This nanobody is aimed at an AraC-like DNA-binding protein from Sphingomonadaceae, a member of a family of transcription regulators that grip DNA through helix-turn-helix motifs. The site in question combines helical residues, among them Pro11, Trp12, Lys15, Ile16, Arg37 and Leu38, with loop residues such as Arg8, Leu9, Ala10 and Glu39. It therefore offers greasy surface, exposed backbone and charges of both signs.

The starting design has no reliable placement on the target: the modelled complex is too uncertain to say which residues touch. Its long CDR3 carries a strongly acidic stretch. Every pose and every binding effect described here comes from structure prediction, and none has been measured. Residues are numbered sequentially along each chain, not by an antibody scheme.

Target sequence: MIPSSGARLAPWQVKIAQQGMAGQIRTGLRIGEVAARLELSETHFAKAFRNSVGVAPYRWFQNERVAHATRMLADAHLSLAEIAMECGYSDQSHFITAFSRTMGTTPGRWRRKRRSAPKS

Starting design: QVQLVESGGGVVQTGDSLMLSCTVSGHTFSKSFMGWFRQTPRKQREFVAAITSRGKYSIYGNSVKGRFTVSRDNAKNMVYLRMNSLKPEDTAVYFCAVLAPFSESDDDDEQVAYWGQGTQVTVSS

Folding the sequences together gives this model.
């Protein structure tokens, strides 16, 4: 947990930043808008976020998109195309590629594994 | 100098609602982020809520989310904490705070520029 002696965010600032980035999942990350919520420059925000959270804002955002997709995959009524759209991916192919890089398996395989039909 | 005066504390019963107020005197209230913290004898000071300078965004501690609401009135230099569905574990001294824009350290006290003196809230079972 120990941040460097450089700039960092207080816990409440981290929460505001993460709320802001999570609100941009469908539309795409605009780091400047998140930084503006905290009245920080984009450069200062990015450094301080990384020092406090351990990853750069865009990396955190990409991981959050995938996490959101995993929650949506639990709903069998949502197609992969719909999930891709709701998570802000340009298309289903982009979603599958990004998800697979992060999770090590495809979204379809992930869904089947978690919702396995009983082998009765 | 910046002074913060909390009011509205008192003794209430489980399930009640209570609204705390904080009057902020001094420069630049409308440009400051504001927070609420609470302190019990057995725990370190706990973050309760924060609100951005224009009041557009607010954040809550996990133990109070869904029950407490922070708001502000910049024309009156006031910040509020509405506490619904109060529980005995909400018993604490509540502090209003002017929040620092960033911290150079991992000490939570350095993220607060000014503290109020606190108001006691006691929730009876």

What happens when Phe33, in CDR1, becomes histidine? Phe33His is predicted to improve binding, and it becomes the parent. The starting pose gives no trustworthy contacts for comparison, but in the new one His33 lies against the target's Trp12, Leu38 and Glu39, and its side chain hydrogen-bonds to the backbone of Leu38. A likely reason is that histidine stays aromatic while adding polar atoms that phenylalanine lacks.

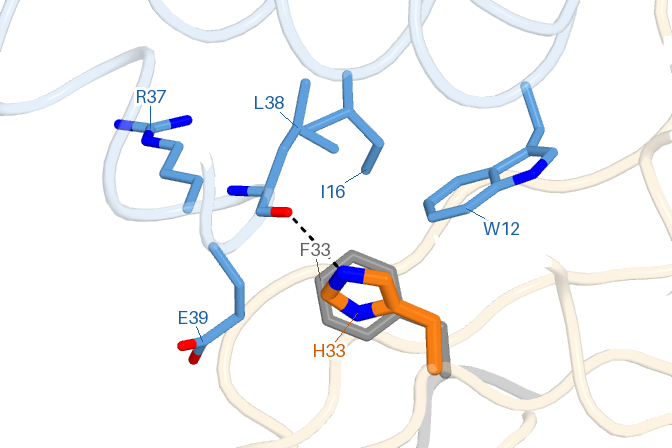
Phe33His in close-up, with the old side chain in gray, the new one in orange and target residues Trp12, Ile16, Arg37, Leu38 and Glu39 in blue. In every panel, a dashed line is a polar contact in that particular model; the text goes by what most predictions agree on, which may be fewer bonds.

Can Ser103, in CDR3, give up its side chain? The calculation sees no real difference for Ser103Gly, so the parent stays. Serine shares a backbone-to-backbone hydrogen bond with the target's Arg8; glycine has only slight contact with Arg8, Ala10 and Gln13. Why losing that bond costs nothing is not clear from the contacts.

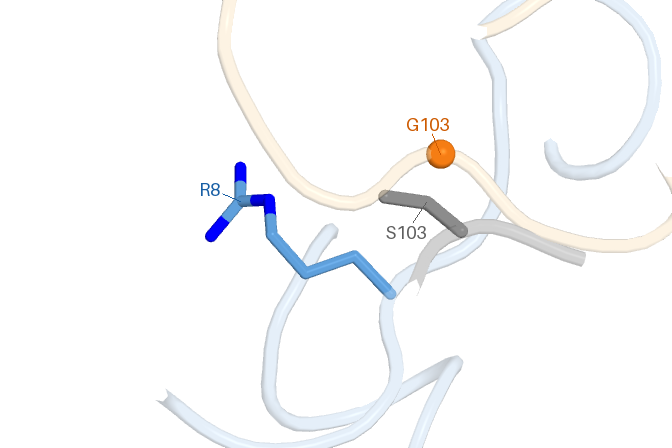
Close-up of Ser103Gly beside the target's Arg8.

Further along CDR3, how does Gln111 compare with an aromatic residue? Gln111Phe ranks higher than the parent and replaces it. Glutamine only grazes Ala10, Pro11 and Trp12 of the target, whereas Phe111 settles against Arg8, Leu9 and Ala10. The gain probably reflects a larger, nonpolar side chain covering a partly greasy loop.

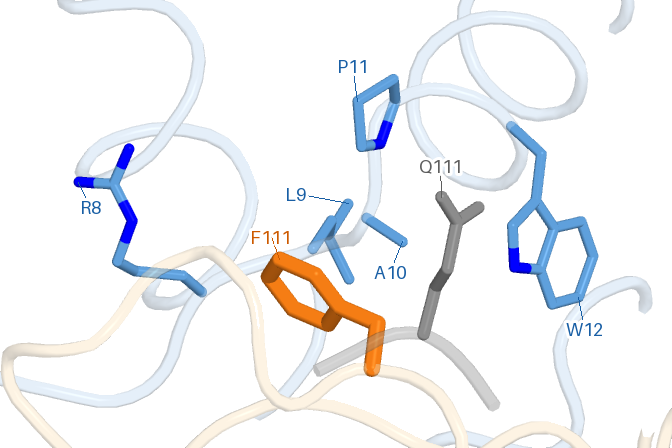
Close-up of Gln111Phe with the target's Arg8, Leu9, Ala10, Pro11 and Trp12.

Does it matter which positive charge sits at position 54 in CDR2? Arg54Lys ranks level with the parent, which is kept. Arginine forms a salt bridge with the target's Glu39, while lysine makes only light contact with it. Lysine keeps the charge, which may be why the modelled loss of the salt bridge goes unpunished.

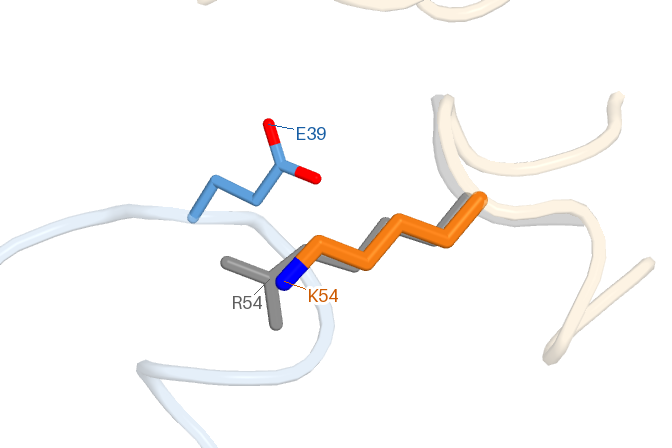
Close-up of Arg54Lys facing the target's Glu39.

What if Glu104, one of the acidic residues of CDR3, turns into serine? Glu104Ser is predicted to bind about as well as the parent, and it is not carried forward. Neither side chain has a lasting contact with the target. The changes are elsewhere: the backbones of Asp108 and Glu110 gain hydrogen bonds to Arg8 and Trp12, and Phe111 reaches Gln13, but Ile59 loses Trp12 and Ser103 loses its backbone bond with Arg8. These gains and losses may simply offset one another.

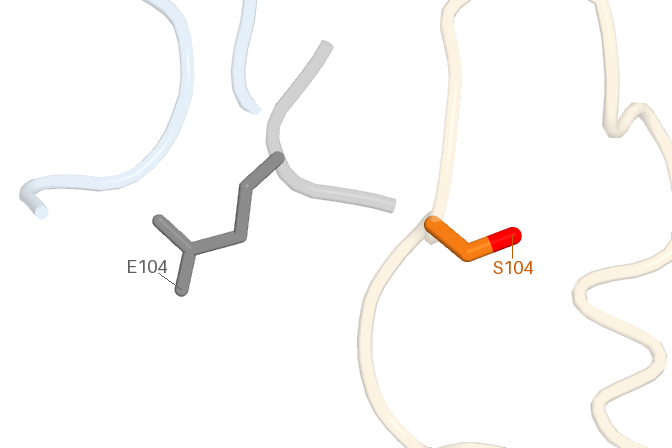
Close-up of Glu104Ser, with the old binder laid onto the new pose and no target residue near enough to be drawn.

Back in CDR2, what does Ser53 contribute that glycine would not? Ser53Gly is favored by the calculation and becomes the new parent. The serine side chain hydrogen-bonds to the target's Glu39; with glycine, the backbone makes that bond instead. Neighboring Arg54 also adds a backbone hydrogen bond to Glu39 and lies against it, though its salt bridge disappears. Glycine's small size and flexibility may let this loop come closer to Glu39.

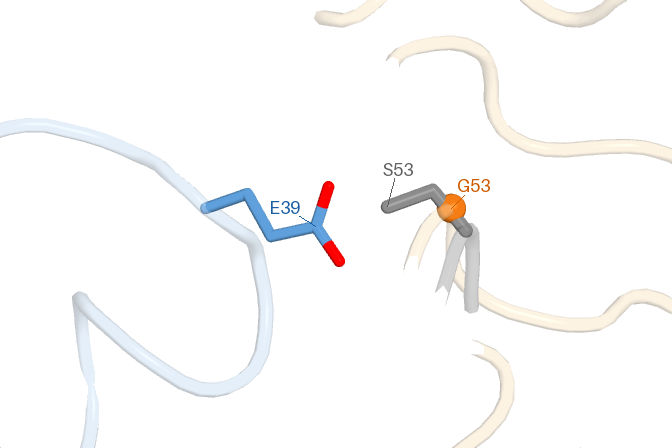
Close-up of Ser53Gly at the target's Glu39.

Could Asp106, in the acidic part of CDR3, be exchanged for a large aromatic? Asp106Tyr leaves the predicted ranking essentially unchanged, so the parent stands. The aspartate has only a passing contact with the target's Arg8, while tyrosine rests against Ser5. One weak contact has perhaps been traded for another of similar worth, since a small polar serine gives an aromatic ring little to hold.

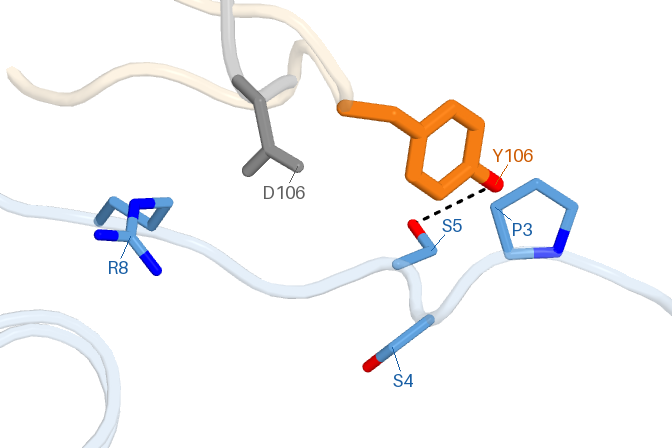
Close-up of Asp106Tyr with the target's Pro3, Ser4, Ser5 and Arg8.

Ser103Gly has been tried before, but how does it fare now that the parent carries Phe111 and Gly53? This time the substitution ranks higher, and glycine is carried forward. Serine and glycine both keep the backbone-to-backbone hydrogen bond with the target's Arg8, so the listed contacts do not explain the gain. The changed background may matter, but nothing here shows how.

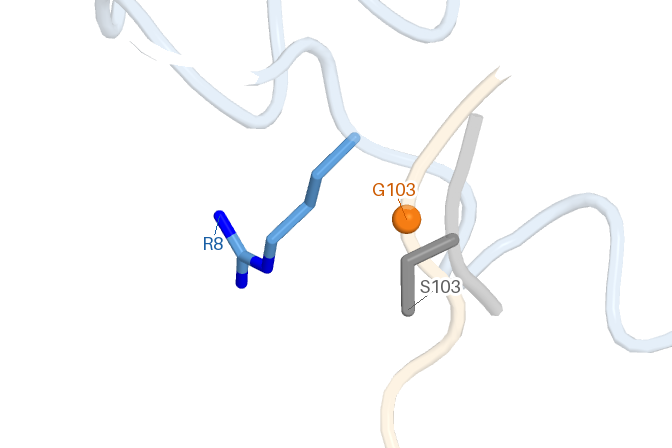
Close-up of Ser103Gly in the later parent, beside the target's Arg8.

How much can a single methyl group matter at Thr52, in CDR2? Thr52Ser is strongly disfavored by the calculation, and the parent is retained. Threonine lightly touches Trp12, Ile16, Arg37 and Glu39 of the target; serine keeps only Arg37 and Glu39. Losing the methyl group plausibly weakens the fit against the greasy pair, although such modest contacts hardly account for so large a drop.

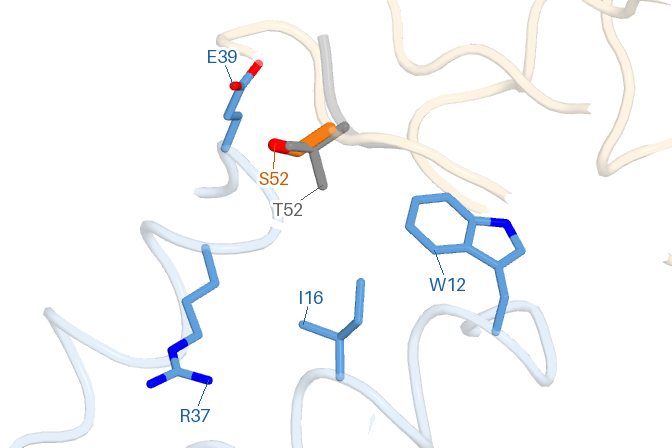
Close-up of Thr52Ser with the target's Trp12, Ile16, Arg37 and Glu39.

Would a negative charge serve at position 111, where the parent has phenylalanine? Phe111Asp is predicted to impair binding and is dropped. The ring lies against the target's Leu9 and Ala10, but aspartate has no more than a glancing contact with Ala10. Phe102 does gain a contact with Ala48, evidently without making up the difference. A small charged group is a poor substitute for an aromatic ring on nonpolar neighbors.

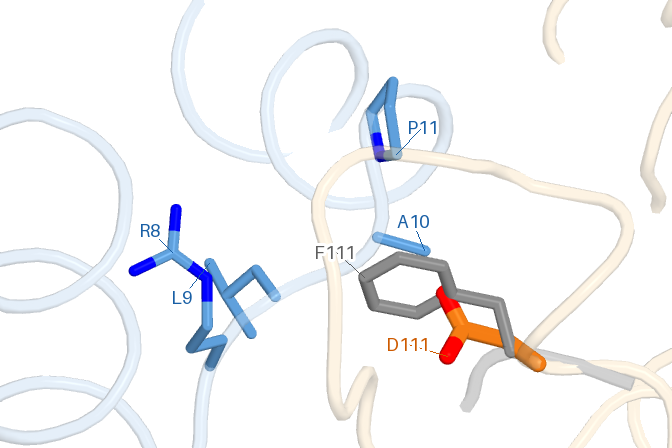
Close-up of Phe111Asp with the target's Arg8, Leu9, Ala10 and Pro11.

With the rest of the interface changed, is His33 still needed, or would the original phenylalanine do? His33Phe ranks far lower, so histidine stays. His33 sits against the target's Trp12 and Glu39 and hydrogen-bonds to the backbone of Leu38; with phenylalanine, the model no longer settles on a dependable pose. Phenylalanine's side chain cannot form that hydrogen bond, which is a plausible part of the cause.

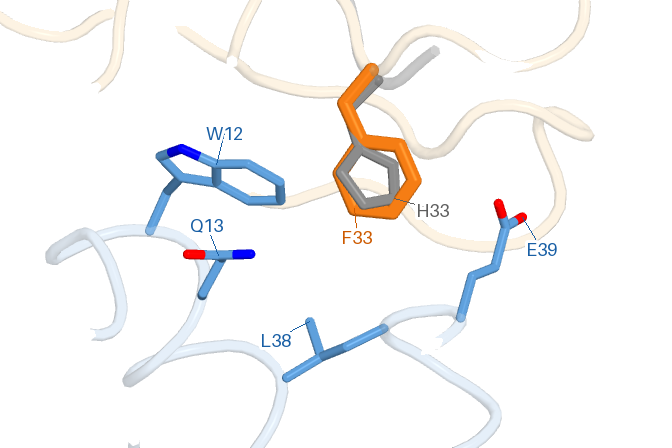
Close-up of His33Phe with the target's Trp12, Gln13, Leu38 and Glu39.

Can position 54 do without a positive charge altogether? Arg54Asn comes out even with the parent, which is unchanged. Asparagine keeps the backbone hydrogen bond to the target's Glu39 but loses the arginine side chain's contact with it. Meanwhile Asp106 gains a salt bridge with Arg8. The retained backbone bond, perhaps helped by that new contact, may explain the tie.

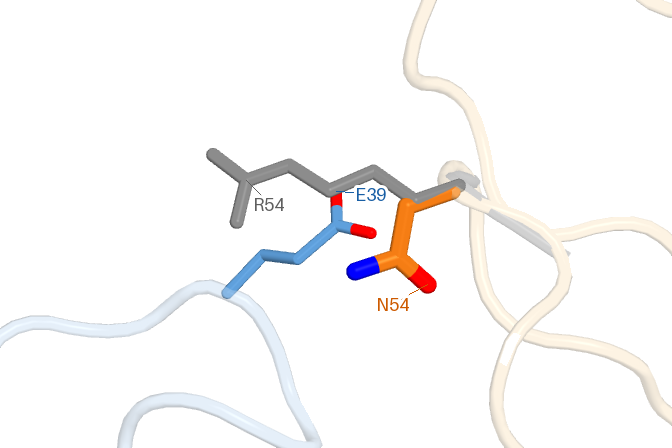
Close-up of Arg54Asn at the target's Glu39.

And does lysine at position 54 behave differently in this parent? Arg54Lys again makes no meaningful difference to predicted binding, and arginine remains. Both residues make the backbone hydrogen bond to the target's Glu39 and rest against it. With the same charge and the same contacts, a tie is unsurprising.

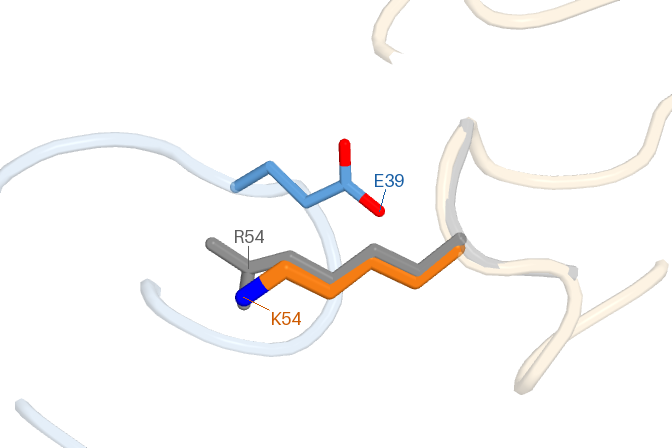
Close-up of Arg54Lys in the later parent, facing the target's Glu39.

What if Gly103 is replaced by the most rigid option, proline? Gly103Pro is predicted to impair binding severely, and glycine is kept. Glycine's backbone-to-backbone bond with the target's Arg8 gives way to side-chain contact with the same residue. Asp106, Asp108 and Glu110 gain backbone hydrogen bonds to the target, yet Gly53 and Arg54 lose theirs to Glu39. Proline's stiff ring, which leaves its backbone without an N–H, probably forces the loop into a less suitable shape.

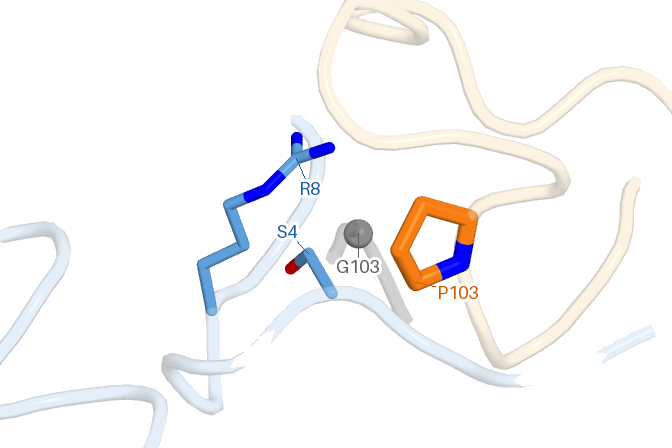
Close-up of Gly103Pro with the target's Ser4 and Arg8.

Finally, what does glycine do at Ser105, also in CDR3? Ser105Gly is predicted to improve binding and joins the parent. Serine makes only faint contact with the target's Gly6, whereas Gly105 hydrogen-bonds to Arg8 through its backbone. Around it, Phe102 reaches Ala48, Asp106 forms a salt bridge with Arg8, and Asp108 meets Pro11. Added flexibility may let CDR3 settle more closely.

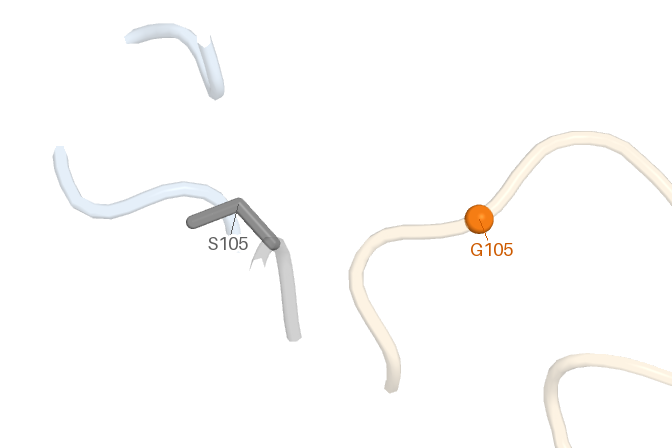
Close-up of Ser105Gly, with the old binder laid onto the new pose and no target residue near enough to be drawn.

That last parent is the best design overall, carrying Phe33His, Ser53Gly, Ser103Gly, Ser105Gly and Gln111Phe. It ranks far higher than the start, and its predicted pose is confident.

Final design: QVQLVESGGGVVQTGDSLMLSCTVSGHTFSKSHMGWFRQTPRKQREFVAAITGRGKYSIYGNSVKGRFTVSRDNAKNMVYLRMNSLKPEDTAVYFCAVLAPFGEGDDDDEFVAYWGQGTQVTVSS

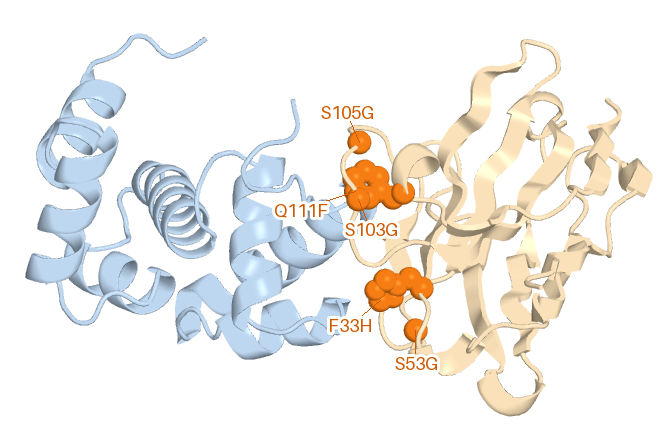
The whole final complex, with the target in pale blue, the binder in pale orange and the side chains that differ from the start as orange spheres.

What does this target want from a binder? The predictions favor a nonpolar cradle around Trp12, formed in the final model by Phe47, Ala50, Thr52, Ile59 and Leu99 together with His33. Position 33 wants an aromatic side chain that can also hydrogen-bond to the backbone of Leu38; phenylalanine loses in both comparisons. Threonine is preferred to serine at position 52.

Near Glu39, the backbone does much of the work. Glycine suits position 53, while position 54 tolerates arginine, lysine or asparagine. In CDR3, Phe111 covers Leu9 and Ala10 better than glutamine or aspartate, and Phe102 fills a mostly nonpolar patch of Ala7, Leu9, Leu40, His44 and Ala48, though it was never varied. Glycine is favored at 105 and, in the later parent, at 103, where proline should be avoided. Asp106 can pair with Arg8, but its value is unsettled: tyrosine tied with it before that salt bridge appeared.